Interviewer: What surface does this nanobody cover on its target, a MoaD/ThiS family protein from the Nitrospinae/Tectomicrobia group?

The target sequence is: MKIQLRLYADFEEKMPSTLEEDGSASIEFEKGAEVKDILDRYKISYEDAYVILLNGRHAKKETLLIEGAELCIFPPVVGG

The starting nanobody is: EVQLVESGGGLVQAGGSLRLSCVASGIIFSGGFLAWYRQPPGNERDWVATIYVGSAYYADSVKGRFTVSRDNAKNTLYLQMNSLEPEDTATYYCWDNDGDIWGQGTLVTVSS

Predicted starting complex, target first:
Amino acid sequence: MKIQLRLYADFEEKMPSTLEEDGSASIEFEKGAEVKDILDRYKISYEDAYVILLNGRHAKKETLLIEGAELCIFPPVVGG
Amino acid sequence: EVQLVESGGGLVQAGGSLRLSCVASGIIFSGGFLAWYRQPPGNERDWVATIYVGSAYYADSVKGRFTVSRDNAKNTLYLQMNSLEPEDTATYYCWDNDGDIWGQGTLVTVSS
Repeated sequence: MKIQLRLYADFEEKMPSTLEEDGSASIEFEKGAEVKDILDRYKISYEDAYVILLNGRHAKKETLLIEGAELCIFPPVVGG
Repeated sequence: EVQLVESGGGLVQAGGSLRLSCVASGIIFSGGFLAWYRQPPGNERDWVATIYVGSAYYADSVKGRFTVSRDNAKNTLYLQMNSLEPEDTATYYCWDNDGDIWGQGTLVTVSS
């Protein structure tokens, strides 16, 4: 299965080297994969997946990925 | 005790503008993930815009037309909507990730 991944802020440096013009990356996973499989691949702890959007809708680490979907992940606010 | 209240919705002609407000009480917008969502008739809530770590992010469908901002002194999140189209018709909701709470929504209707 194929999805469009966009990692924000401190996660941007974890993005694949080959990006689309909009800064997202097309990535492939096995059919039936969950958001947590993406987190594991990119070494993002489940606590660091502060906001997860799948096709512009809230998702959880257990949410099944959808063919061709856009997955956006924001880290927690760090600093101050 | 924690409450978000949206306002500023209404009926507007295509090409027009509206400014939505979301006032928080019982919580301080401390800079986590503050967002506007919209629910078009018969659809689910879709993300529109967010202020995250002092920066604004937008769904592709509204880039260049909508501007999200906040006023920390008033504990208020704003959405400036310009060049409105009939497809922007929806109930607009404010959401604060840290409180995991939604407002009641404010209806925006864009007529052709």

Designer: It covers exposed strands and their neighboring loops. Target Y50, V51, L53 and F74 form a largely hydrophobic patch, bordered by Y8, A9 and P75 and by the G56, R57, H58 loop. Numbering runs sequentially along each chain, with no antibody scheme. All structures and outcomes here are computed predictions, untested by experiment.

Interviewer: What does F33L+Y52H do to the binder?

Designer: F33, in CDR1, rests on target V51 and F74. Y52, in CDR2, lies against target A9, F74 and P75 and hydrogen-bonds to the P75 backbone. The mutant is inferior by the score, with no reliable binding arrangement predicted. Shrinking both residues may leave this patch underfilled, so the start remains the working design.

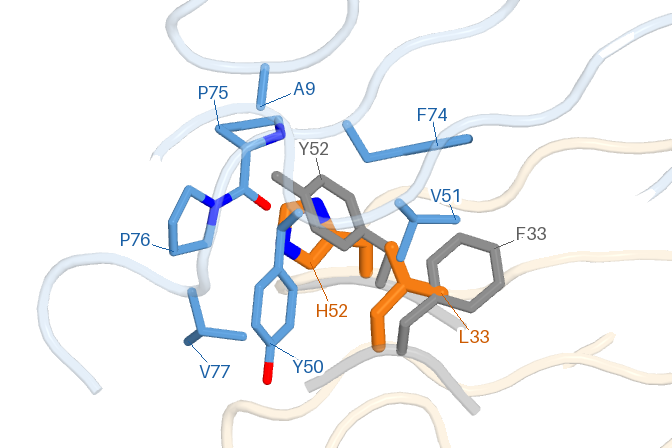
F33L+Y52H near target V51, F74 and P75, with old side chains gray, new ones orange and target residues blue. Each close-up shows one of several predicted models, with close polar atoms joined by dashes; a bond that most other predictions lack is treated as absent in the text.

Interviewer: And N97H+D98E, in CDR3?

Designer: N97 touches target Y50 and V51, while D98 hydrogen-bonds to Y50. By the score, this mutant is about level, and it is set aside. H97 adds hydrogen bonds to target Y50, including its backbone, but E98 hardly reaches that residue. Gain and loss may cancel.

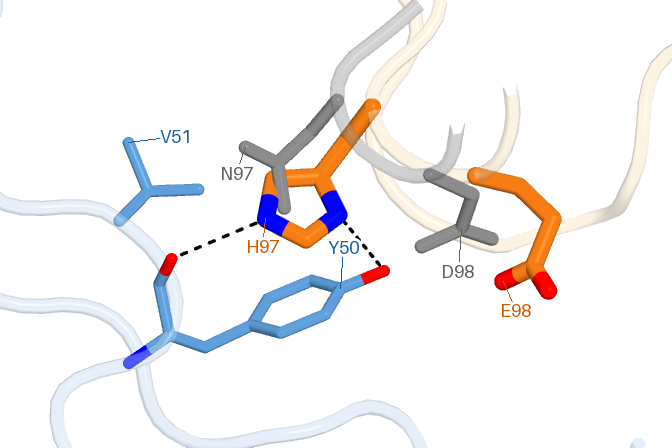
N97H+D98E beside target Y50 and V51.

Interviewer: What about F33G+N97F?

Designer: Both original side chains lean on target V51, with F33 also on F74 and N97 on Y50. The result is inferior by the score, and its placement is uncertain. Glycine probably leaves a hollow that a ring at 97 cannot fill.

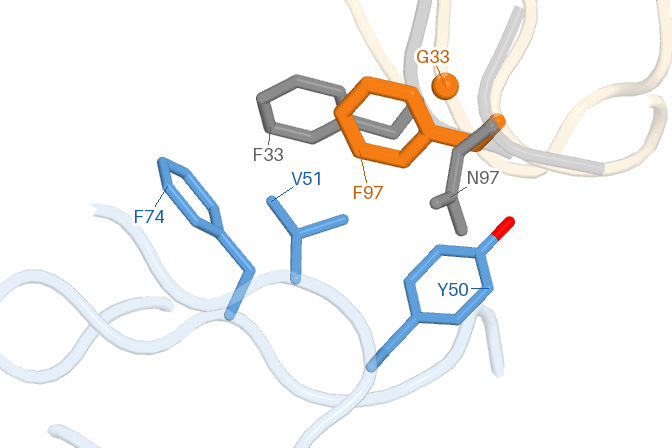
F33G+N97F laid onto the earlier design's pose, near target Y50, V51 and F74.

Interviewer: How does Y52H+N97R fare?

Designer: It replaces the tyrosine on target A9, F74 and P75 and the asparagine on Y50 and V51. Superior by the score, it becomes the working design. H52 loses target A9 but keeps F74 and the P75 backbone bond. R97 retains the packing and bonds to the target Y50 backbone, and binder W95 gains target V51. Arginine's long stem and donor tip plausibly suit this spot, though neither edit is isolated.

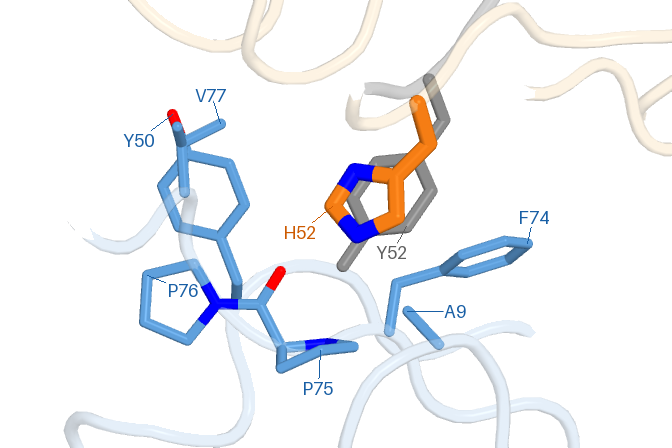
Y52H among target A9, F74 and P75.

Interviewer: Then H52W+W95N?

Designer: H52 sits on target F74 and P75, and W95 in CDR3 covers target V51 and H58. This pair comes out inferior by the score. W52 preserves the histidine's contacts and adds target A9, whereas N95 only grazes H58. Losing the broad ring at 95 likely outweighs that gain and the added packing of binder F33 and D98 on target Y50.

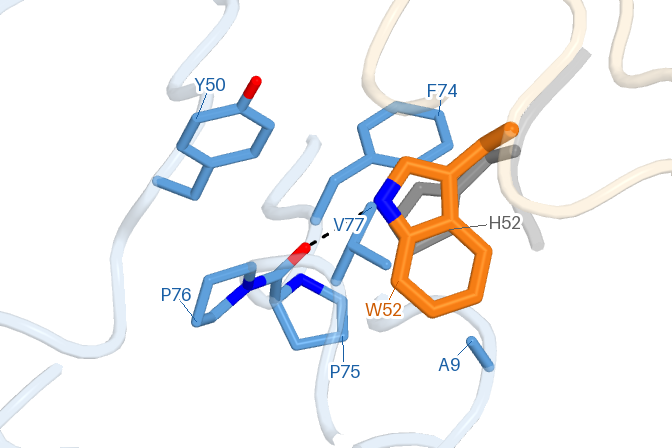
H52W against target A9, F74 and P75.

Interviewer: What happens with F33Y+R97D?

Designer: F33 contacts target V51 and F74, and R97 holds target Y50 and V51. The score rates the mutant inferior. Y33 leaves V51 and bonds to the target P75 backbone, while binder H52 loses that bond and its F74 and P75 packing, shifting to V77. D97 bonds to target Y50 but gives up its backbone and V51. The new hydroxyl may be displacing the histidine.

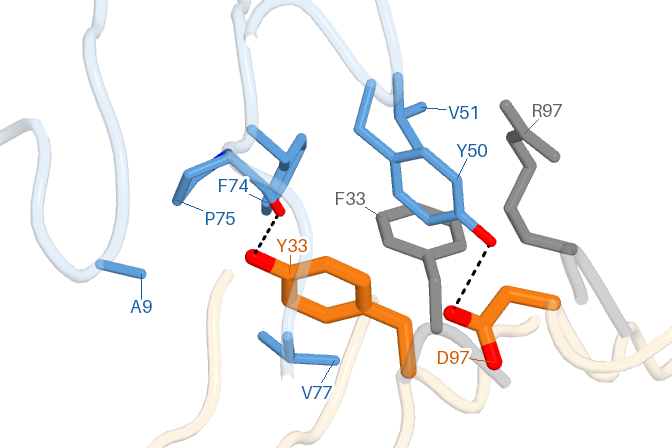
F33Y+R97D near target Y50, V51, F74 and P75.

Interviewer: And F33Y+Y57D?

Designer: Besides the ring on target V51 and F74, this changes CDR2's Y57, which lies on target Y8 and F74. It is far inferior by the score, without a dependable pose. A short, charged aspartate is probably a poor partner for two aromatic rings, although Y33 may share the blame.

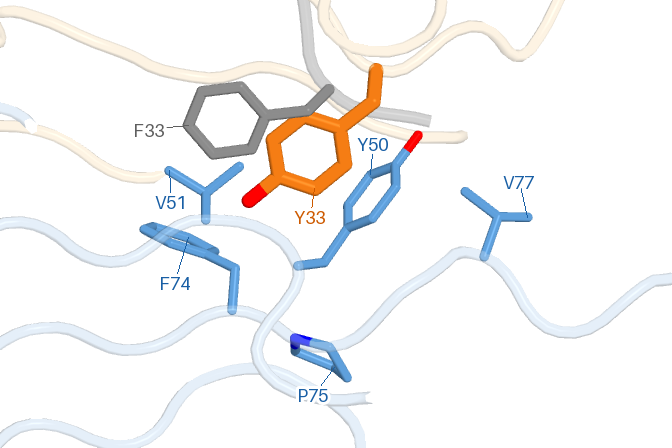
F33Y laid onto the earlier design's pose, near target V51, F74 and P75.

Interviewer: What comes of F33L+D98E?

Designer: F33 is still on target V51 and F74, and D98 bonds to target Y50. This mutant proves superior by the score and takes over as the working design. L33 spans target Y50, V51 and F74, binder H52 picks up target A9 and V77, and E98 only brushes Y50. Leucine may let its neighbors settle closer. L33 and H52 fared poorly together in the starting background, so their value seems to depend on the accompanying CDR3 residues.

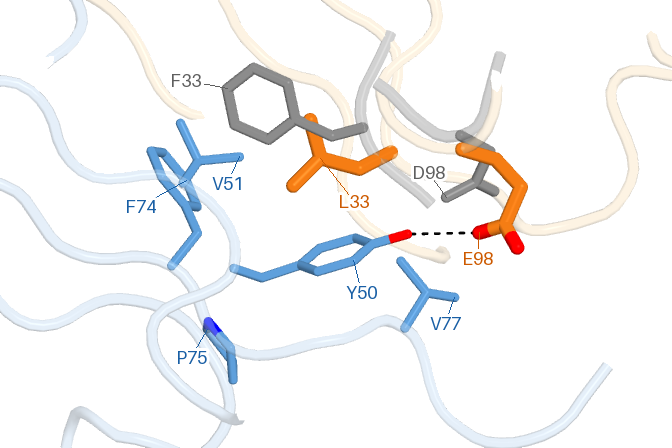
F33L+D98E near target Y50, V51 and F74.

Interviewer: What about V53G alone?

Designer: This CDR2 valine presses on target V77. Removing its side chain gives a design superior by the score, and the edit is kept. G53 scarcely meets V77, so added contact is not the explanation. Glycine may relieve crowding or allow a more comfortable loop shape.

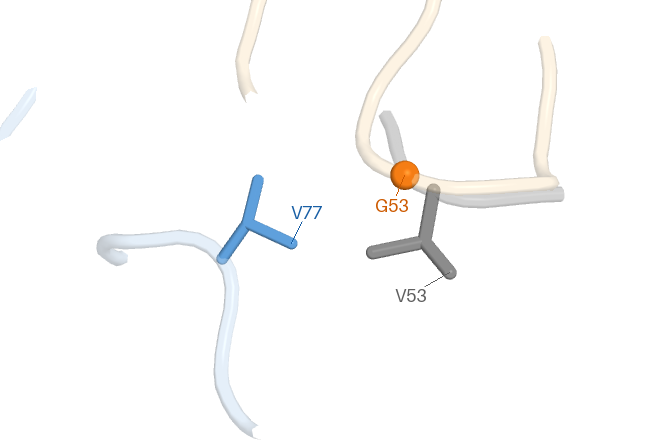
V53G next to target V77.

Interviewer: And F29I+A56P?

Designer: Neither F29 in CDR1 nor A56 in CDR2 touches the target consistently. The score finds the mutant superior, so both edits join the working design. The new residues make no lasting contact either. Proline might stiffen CDR2, but the contacts do not explain the gain.

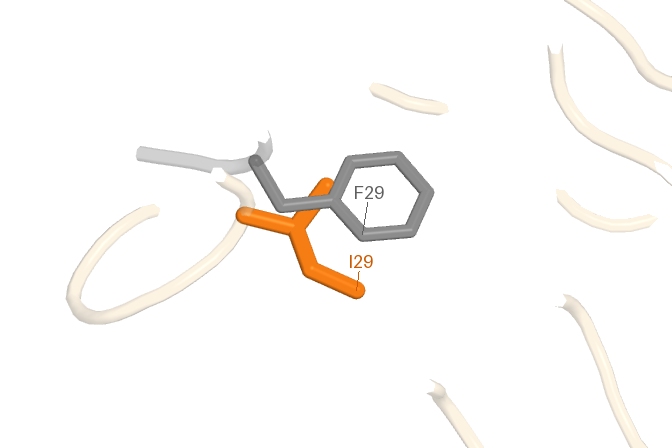
F29I, with no target residue close enough to draw.

Interviewer: How about G31T+E98D?

Designer: G31 in CDR1 skims target V77, and E98 by now both packs against and bonds to target Y50. The outcome is essentially unchanged by the score, and the working design stays. T31 remains marginal. D98 keeps the bond, though both it and binder L33 lose their Y50 packing, which appears dispensable.

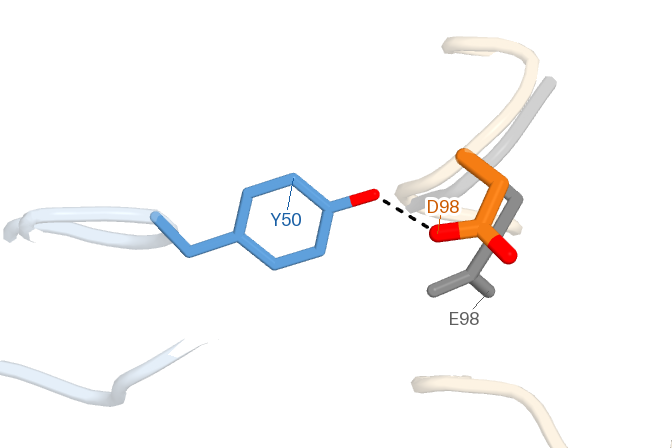
E98D beside target Y50.

Interviewer: What does G53S+Y57L give?

Designer: G53 is just within reach of target V77. Y57 now covers target Y8, A9 and F74 and bonds to the A9 backbone. The mutant is far inferior by the score, and no convincing complex emerges. Leucine lacks tyrosine's flat ring and hydroxyl, a likely cost, but serine could also disturb the loop.

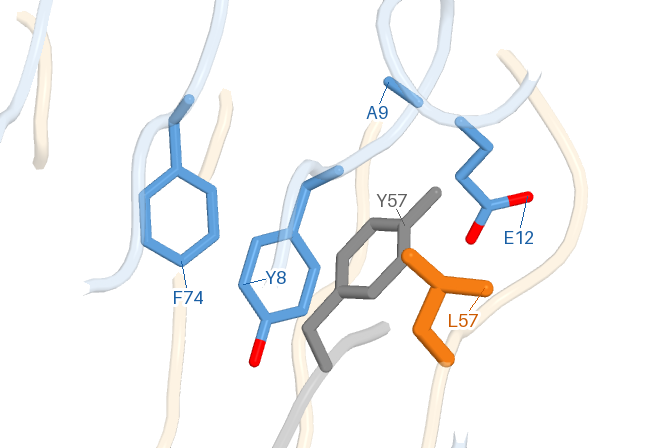
Y57L near target Y8, A9 and F74.

Interviewer: And I28D+E98D?

Designer: I28 in CDR1 has no regular target partner, while E98 lies bonded against target Y50. The score puts the mutant roughly even, so it is not adopted. D28 stays off the interface, and D98 keeps the bond as the Y50 packing from binder 98 and L33 disappears again. Either acid seems adequate at 98.

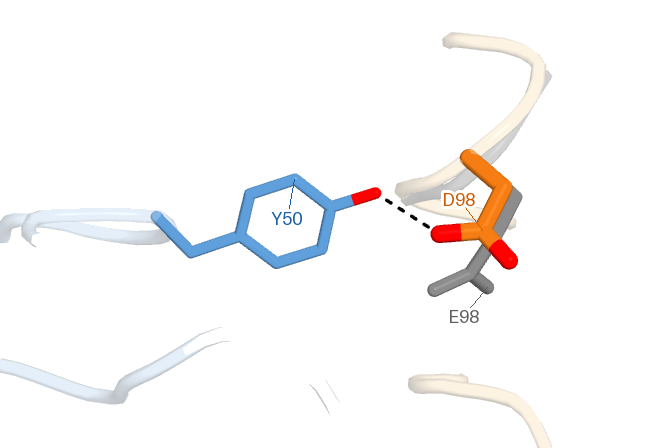
E98D next to target Y50.

Interviewer: What about Y57W+R97L?

Designer: Y57 holds target Y8, A9 and F74, and R97 holds target Y50 and V51, each with a hydrogen bond to the target backbone. By the score this is far inferior, with no trustworthy pose. Tryptophan may fit badly, and leucine's side chain cannot hydrogen-bond, but their effects cannot be separated.

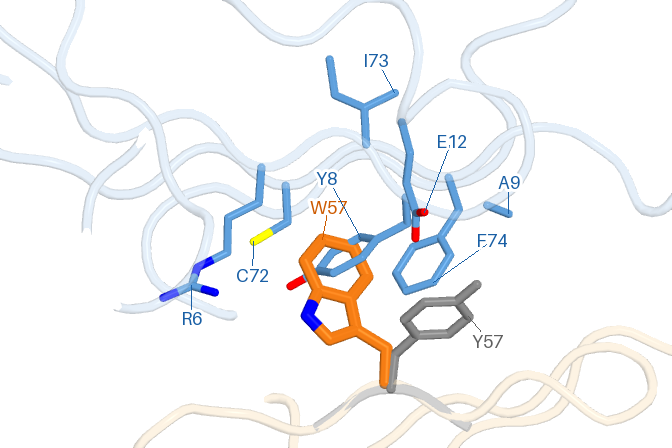
Y57W laid onto the earlier design's pose, near target Y8, A9 and F74.

Interviewer: And R97H+E98D?

Designer: Both original residues pack on and bond to target Y50, and R97 also reaches V51. The pair is far inferior by the score. Yet H97 makes the same contacts as arginine and D98 keeps its bond, so the contacts do not account for the drop. Since E98D makes little difference in other pairings, suspicion falls on losing arginine's reach or charge.

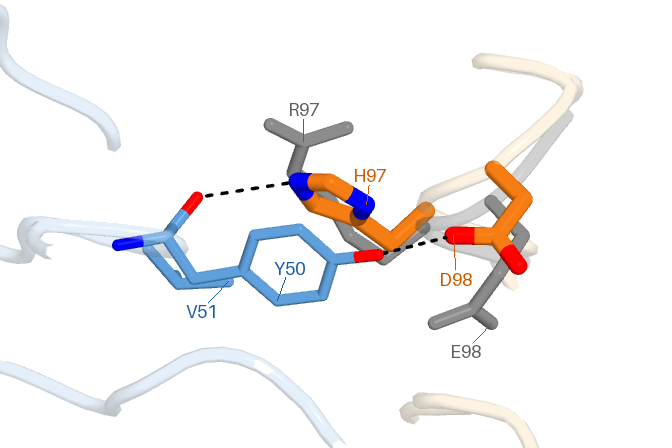
R97H+E98D beside target Y50 and V51.

Interviewer: How does L33S+Y57F turn out?

Designer: L33 lies across target Y50, V51 and F74, and Y57 across target Y8, A9 and F74. This mutant ranks far inferior by the score, and its position on the target is unresolved. Serine shrinks a hydrophobic contact and phenylalanine removes the hydroxyl that presumably bonds to target A9. Either loss could matter.

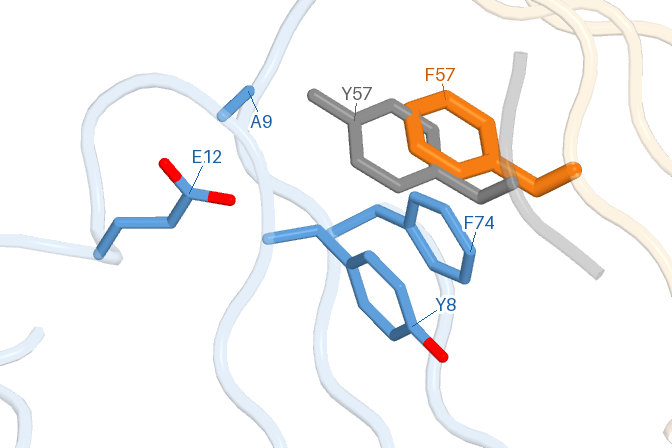
Y57F near target Y8, A9 and F74.

Interviewer: Which design is best overall?

Designer: The one carrying F29I+F33L+Y52H+V53G+A56P+N97R+D98E, which is far superior to the start by the score and has a confidently predicted interface.

Its sequence is: EVQLVESGGGLVQAGGSLRLSCVASGIIISGGLLAWYRQPPGNERDWVATIHGGSPYYADSVKGRFTVSRDNAKNTLYLQMNSLEPEDTATYYCWDREGDIWGQGTLVTVSS

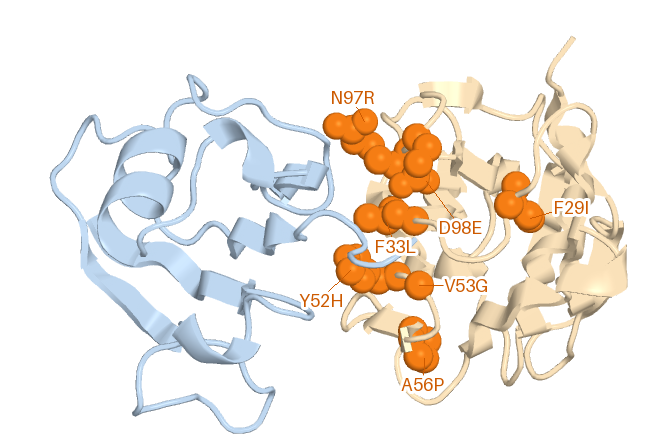
The final complex, with the target pale blue, the binder pale orange and side chains that differ from the start as orange spheres.

Interviewer: So what does this target want from a binder?

Designer: The predictions favor leucine at binder 33, over target Y50, V51 and F74, alongside histidine at 52, bonded to the target P75 backbone. They favor glycine at 53 and tyrosine at 57, against target Y8 and A9. CDR3 does best with tryptophan at 95 over target V51 and H58, arginine at 97 reaching the target Y50 backbone, and either acid at 98.

The framework contributes too, though no edit tests it. Binder Y37 bonds to target H58, W47 pairs backbones with target G56, E44 and D46 form salt bridges with target R57, and D60 forms one with target R6.

The predictions disfavor tiny residues or tyrosine at binder 33 and replacements for Y57, W95 or R97, with the caution that all of that evidence comes from paired edits.